Scientist: The target is the galactitol-specific IIB component of a phosphotransferase system from Enterobacterales. The site spans a helix and neighbouring loops and strands, and the binder is a nanobody.

Target sequence: MQLACDSTRVKRLKTDKEQVNNMKIMAICGSGLGSSFMVEMNIKKVLKKLNIQADVQHSDLSSAIPGEADLFVMAKDIAASASIPENQLVVITNIIDINELETKLIAHFEKHPVS

Starting binder: EVQLVESGGGLVQPGRSLTLSCAASGSISNIDYMGWYRQAPGKQRELVAAIYDDNTHYADSVKGRFTISRDNAKNSIYLQMNSLRPEDTALYYCARLKDPETYEFYWGQGTQVTVSS

Computed backbone of the complex, before any changes:
């Protein structure tokens, strides 16, 4: 009994496409004073401008493990303490400088295309 | 040079409400990161609520009970605290980001909130 093609499978593929295609980006700052929240908000602004879909979250340094996200955006002061491969890492100096963030994100995506 | 002055703390019974105010010297705007922090006896200072570019963030322990707001015309932020619990007892500080590269903040002197029967 092989009645494999139905509309439920087609609906799942469309939903899976939206869920599967979203990369996860994690903003990390070392202060613990909510500064990661600022970086998260600025990443969301840049991605909206660039028309890029992603799941953006913020966390602390203890969550900076390569398997926890596709890309980490870290403040410079803590990036040296993290064991994150260069192809998963964007380092920023000024956490509220949205132009710095945009420039570095564009450069990263051009060097490391999402496949 | 920024000065932050908190007010509105006090002694209240559990389940009651308080509104904290923080007046800043000089203008504030949407691009300013500002927030409320608290420190209970024997504990580290922790974020309660933050506001930045019209977005808000809350600690899990206060979500649904506390609301941060900003009034740029009055150079002030507020913390509406509803359904207060004894564990909300702390010295509440207003903060404004001073240096985003070093994470330095301007801090107020704090206002005490005590929730007790």

Colleague: Every structure and binding effect here is computed, not measured. Numbering runs sequentially along each chain, without an antibody scheme. Edits are always to the binder.

Scientist: The first step is Y52→F with Y103→F. Y52 in CDR2 lies against target M38 and M41 and hydrogen-bonds to N42; Y103 in CDR3 touches target C29, S31, D77 and I95. Does the binder stick better?

Colleague: No, predicted binding stays roughly level, so the start remains the working design. F52 loses the hydrogen bond but adds target F37, while F103 touches target S31, S35 and I95. Gains may offset losses.

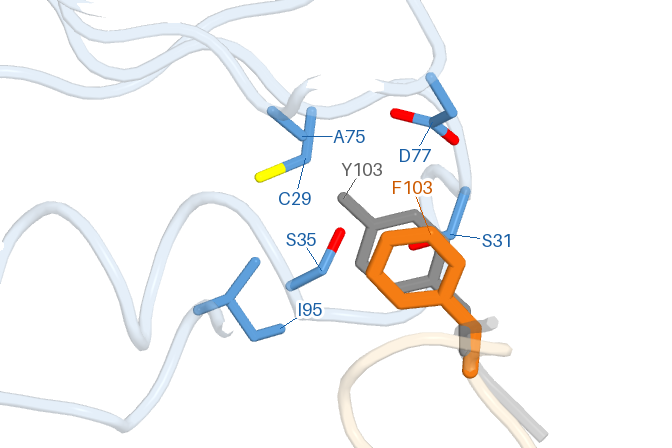
Y103→F near target C29, S31, D77 and I95, with the old side chain gray, the new orange and target residues blue. In every panel, a dashed line is a polar contact in that particular model; only those that persist from model to model count as bonds in the text.

Scientist: In CDR3, L97 touches target M38, and E101 touches target T93 and N94. Does L97→D with E101→Q damage the interface?

Colleague: Yes, binding is predicted to suffer, and no reliable pose emerges. A charge against methionine may be costly, though neither edit is isolated.

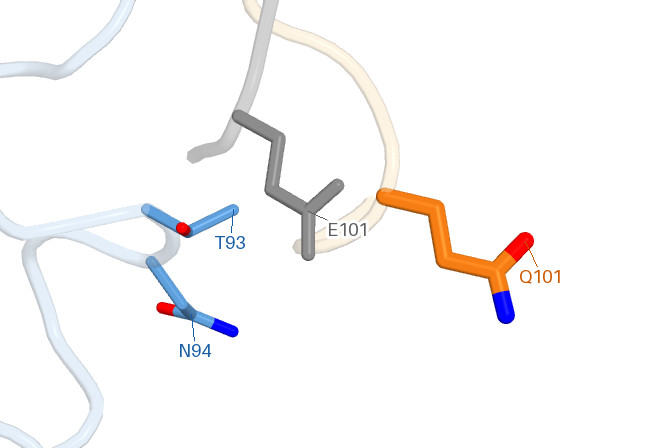
E101→Q, overlaid on the earlier pose, beside target T93 and N94.

Scientist: Y33 in CDR1 touches target G34 and M38 and hydrogen-bonds to the target L33 backbone; Y52 bonds to target N42. Does Y33→F with Y52→L bind more tightly?

Colleague: No, modelled binding is weaker, with the binder's placement uncertain. Both edits remove hydrogen-bonding hydroxyls, which may contribute.

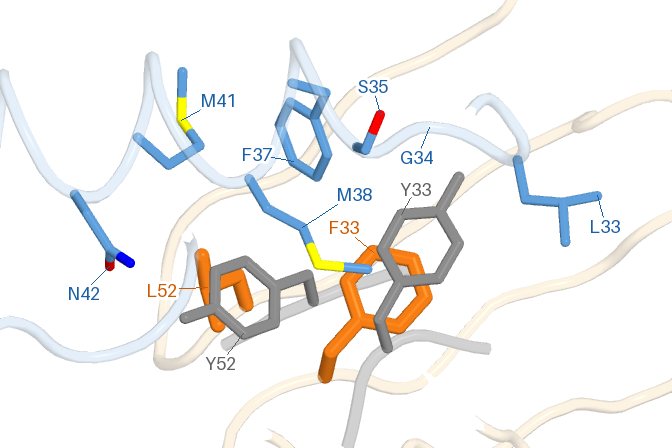
Y33→F and Y52→L near target L33, M38 and N42.

Scientist: Consider E101→Y alone, where glutamate rests against target T93 and N94. Does it raise, lower or preserve binding?

Colleague: It raises predicted binding greatly and joins the working design. Y101 keeps both contacts and hydrogen-bonds to target N94. Binder P100 and Y103 gain hydrogen bonds to the backbones of target I95 and T93, and binder H57 reaches target H58. In this background, tyrosine seems to seat CDR3 better.

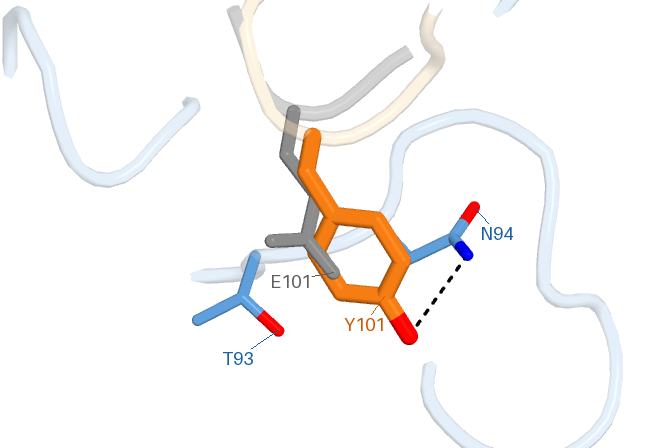
E101→Y beside target T93 and N94.

Scientist: In CDR2, D54 has no lasting target contact, while H57 touches target F37 and H58. Does D54→E with H57→L improve binding?

Colleague: No, computed binding is far worse. L57 keeps both partners, and E54 still has none. Binder P100 and Y103 lose their bonds to the target backbone, though Y103 gains one to target D77. The edited residues' contacts don't explain this shift.

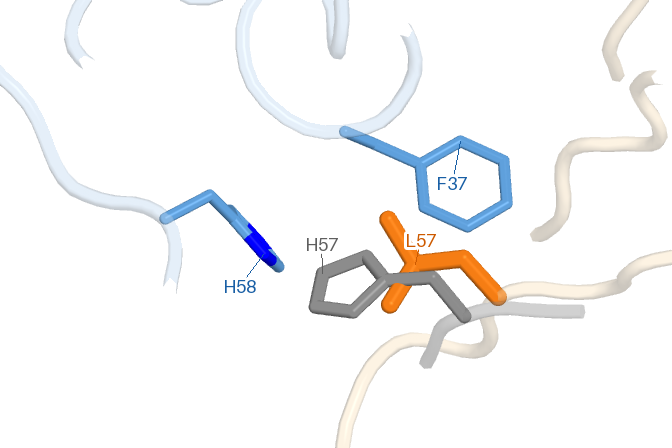
H57→L beside target F37 and H58.

Scientist: Next, D54→E, at that same noncontacting position, comes with Y101→E, where tyrosine bonds to target N94. Is the interface harmed?

Colleague: Yes, predicted binding suffers badly. E101 touches target T93 and N94 without the hydrogen bond, and binder Y52 loses target F37 and M41. D54→E features in both large drops, making it suspect, but it is never isolated.

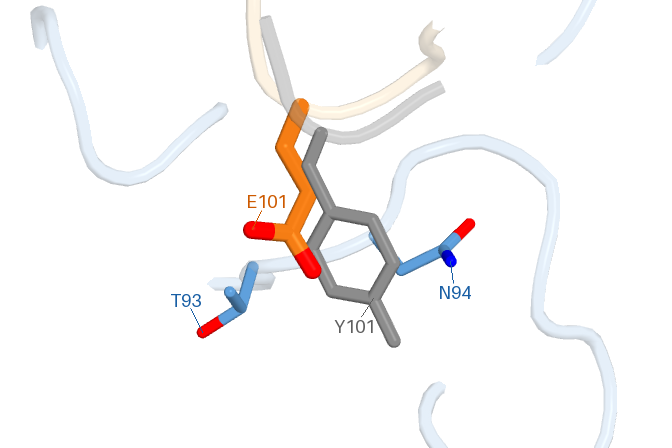
Y101→E beside target T93 and N94.

Scientist: I51 in CDR2 only grazes target F37, and L97 meets target M38. Is binding tighter with I51→W and L97→W?

Colleague: No, it is predicted to be far weaker, with no dependable pose. The tryptophans may be too bulky for these positions.

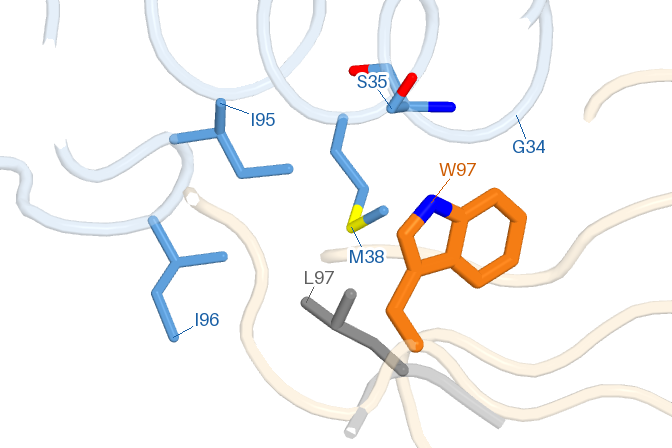
L97→W, overlaid on the earlier pose, near target M38, I95 and I96.

Scientist: Take D53→K with T56→L in CDR2. D53 forms a salt bridge with target K45, and T56 brushes target F37. What happens to binding?

Colleague: Modelled binding falls sharply. The bridge disappears, K53 only skims target N42 and I96, and L56 still hardly reaches target F37. Placing lysine near lysine is a plausible cause, although T56→L may contribute.

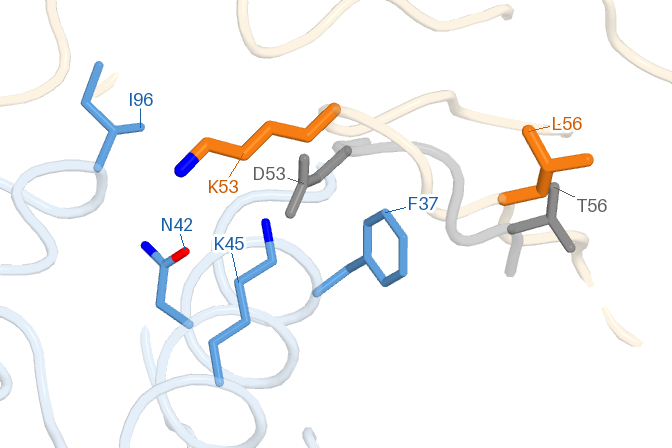
D53→K and T56→L near target F37, N42, K45 and I96.

Scientist: D32 in CDR1 has no stable target contact, and H57 lies against target F37 and H58. Does D32→N with H57→L make the binder stick better?

Colleague: Yes, predicted binding improves, and both edits are carried forward. L57 keeps the same partners and N32 gains none, so contacts don't explain it. Leucine may suit those rings, or removing a charge may help. Suspicion of the earlier D54→E also grows.

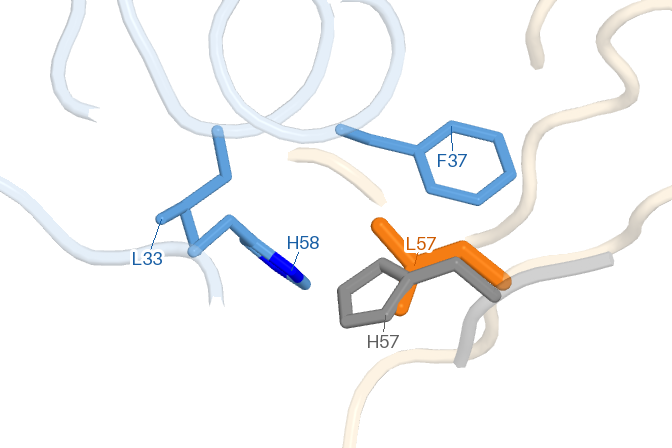
H57→L near target L33, F37 and H58.

Scientist: D53 pairs with target K45, and Y101 touches target T93 and bonds to N94. Does D53→E with Y101→E damage the interface?

Colleague: No, binding is expected to benefit, and this becomes the working design. E53 keeps the salt bridge; E101 keeps its neighbours but loses the hydrogen bond. The longer acid at 53 may reach the lysine more comfortably, though credit can't be assigned. Tyrosine at 101 appears dispensable in this combination.

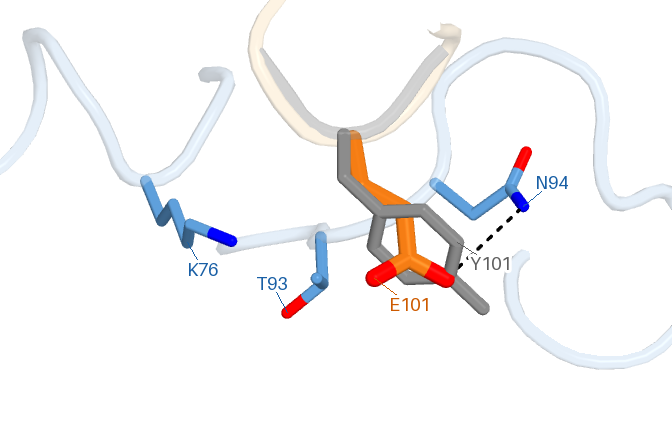
Y101→E near target K76, T93 and N94.

Scientist: A50 in CDR2 touches target F37. Y103 contacts target C29, A75, D77 and I95 and bonds to the T93 backbone. Does A50→T with Y103→F bind more tightly?

Colleague: No, computed binding is much weaker. T50 still touches target F37, but F103 meets only target S31 and I95, and binder P100 loses its backbone bond. Binder Y33 and Y37 gain bonds to target L33 without compensating. Y103→F was tolerated in an earlier pairing, so perhaps threonine crowds the helix, or the hydroxyl matters now that it has a partner.

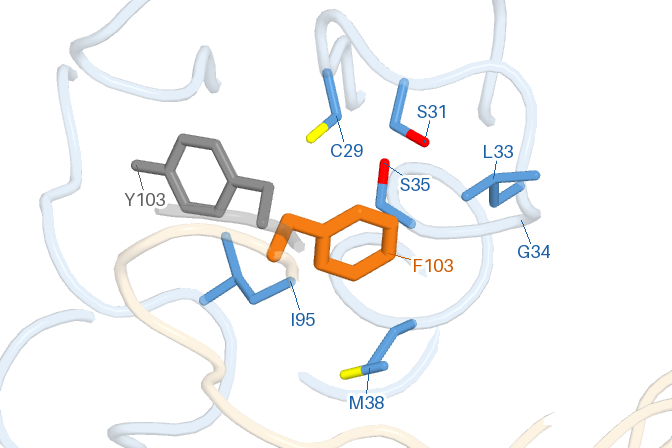
Y103→F near target C29, S31 and I95.

Scientist: Consider L97→E with P100→Y. L97 touches target M38; P100 rests on target N94 and I96, with a backbone bond to I95. Does binding rise, fall or hold?

Colleague: It falls steeply in the prediction, leaving no trustworthy pose. Charge beside methionine, or losing proline's restraint on CDR3, could be responsible.

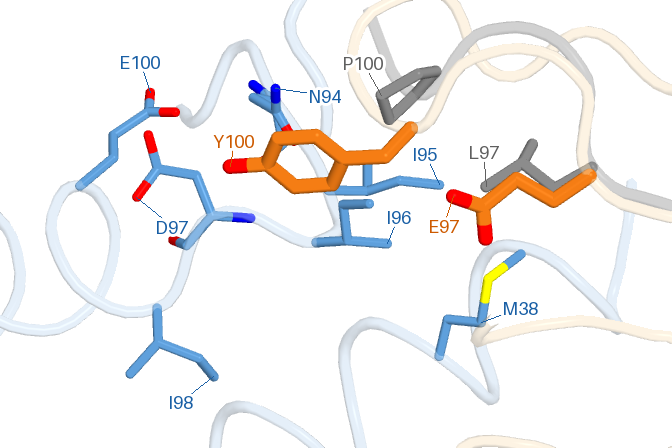
L97→E and P100→Y, overlaid on the earlier pose, near target M38, N94, I95 and I96.

Scientist: Y52 now contacts target F37, M38, M41 and I96 and bonds to N42; L57 touches target F37 and H58. Does Y52→V with L57→M improve binding?

Colleague: No, predicted binding is far worse. V52 merely grazes target M38, while M57 touches target F37 and M41. Valine is probably too short to replace the ring, though both edits could matter.

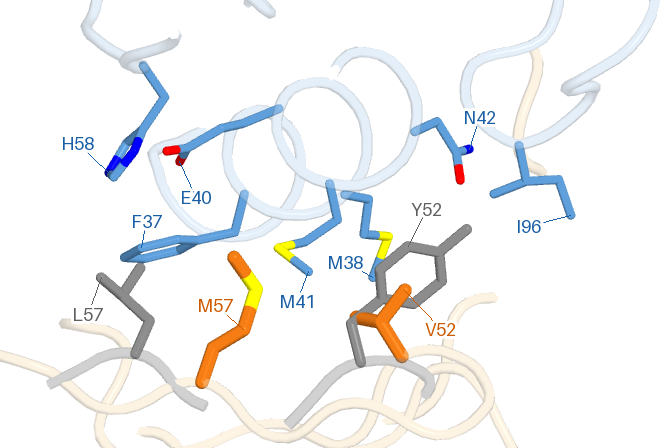
Y52→V and L57→M near target F37, M38, M41 and H58.

Scientist: With Y52 covering that helical patch and E101 against target T93 and N94, does Y52→L with E101→H hurt the interface?

Colleague: Yes, modelled binding suffers heavily, and the pose is unresolved. Both variants with leucine at 52 lose ground, suggesting a need for the ring, though each carries another edit.

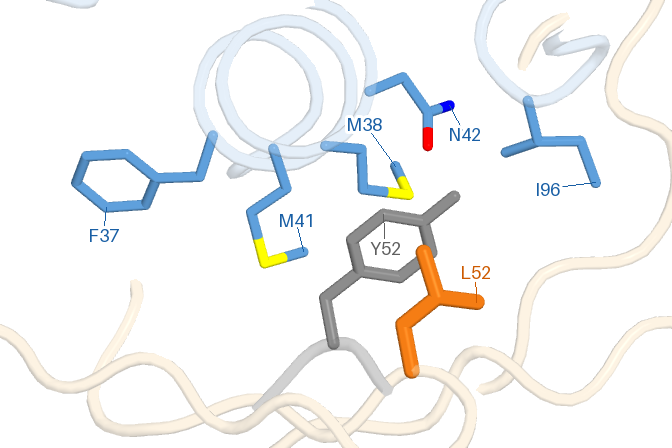
Y52→L near target F37, M38, M41 and N42.

Scientist: I31 in CDR1 touches target I96, and N55 in CDR2 touches target F37 and M41. Does I31→A with N55→M bind more tightly?

Colleague: No, expected binding is weaker. A31 has no lasting contact and M55 retains only target M41, although binder L97 picks up target I96. Either loss of packing might account for it.

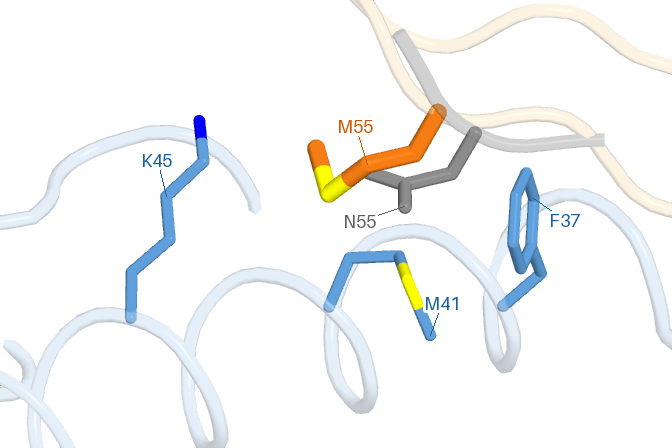
N55→M near target F37, M41 and K45.

Scientist: Consider Y52→V alone, replacing the tyrosine against target F37, M38, M41, N42 and I96. Does it raise, lower or preserve binding?

Colleague: It lowers predicted binding greatly, with no reliable placement. Here the edit is isolated. Since phenylalanine was tolerated in the first step, the ring probably matters more than the hydroxyl.

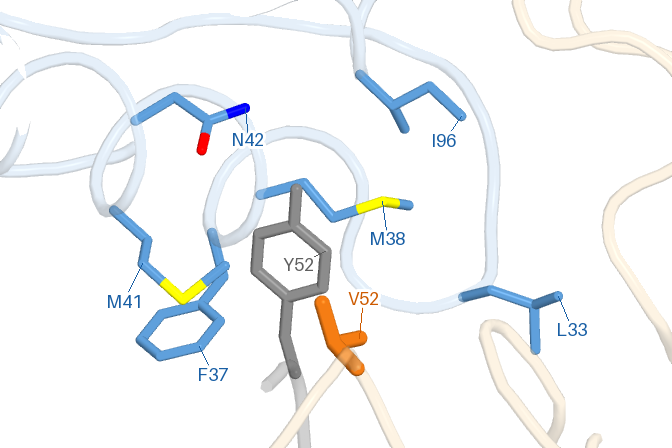
Y52→V near target F37, M38, M41, N42 and I96.

Scientist: Which design ranks best overall?

Colleague: The working design carrying D32→N, D53→E and H57→L, with position 101 back at glutamate. It is predicted to bind far better than the start, and its interface is modelled with confidence.

Its sequence: EVQLVESGGGLVQPGRSLTLSCAASGSISNINYMGWYRQAPGKQRELVAAIYEDNTLYADSVKGRFTISRDNAKNSIYLQMNSLRPEDTALYYCARLKDPETYEFYWGQGTQVTVSS

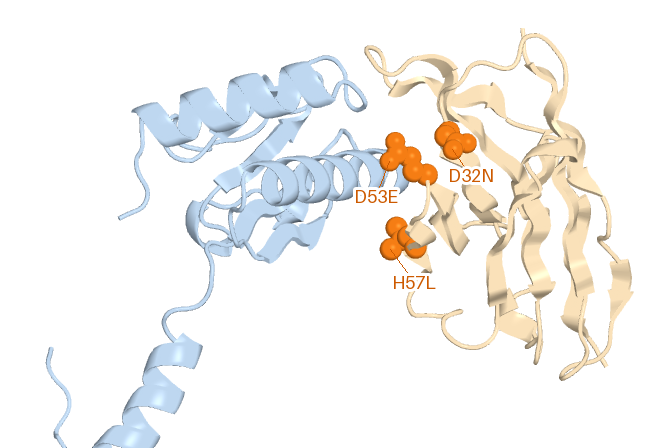
The whole final complex, with the target pale blue, the binder pale orange and side chains that differ from the start as orange spheres.

Scientist: What does this target want from a binder?

Colleague: The predictions favor covering the target's hydrophobic F37, M38 and M41. On the binder, that means an aromatic ring at 52, supported by Y33, a small A50, N55, and nonpolar L57, L97 and F105. They also favor an acid at binder 53 facing target K45.

Along the target loop from T93 to I96, binder P100 and Y103 supply hydrogen bonds to the backbone, and binder I31 adds packing. Binder 101 can be tyrosine or glutamate, depending on the accompanying edits.

The clearest thing to avoid is valine at binder 52. Paired edits argue, less directly, against leucine there, acids or tryptophan at 97, lysine at 53 and glutamate at 54.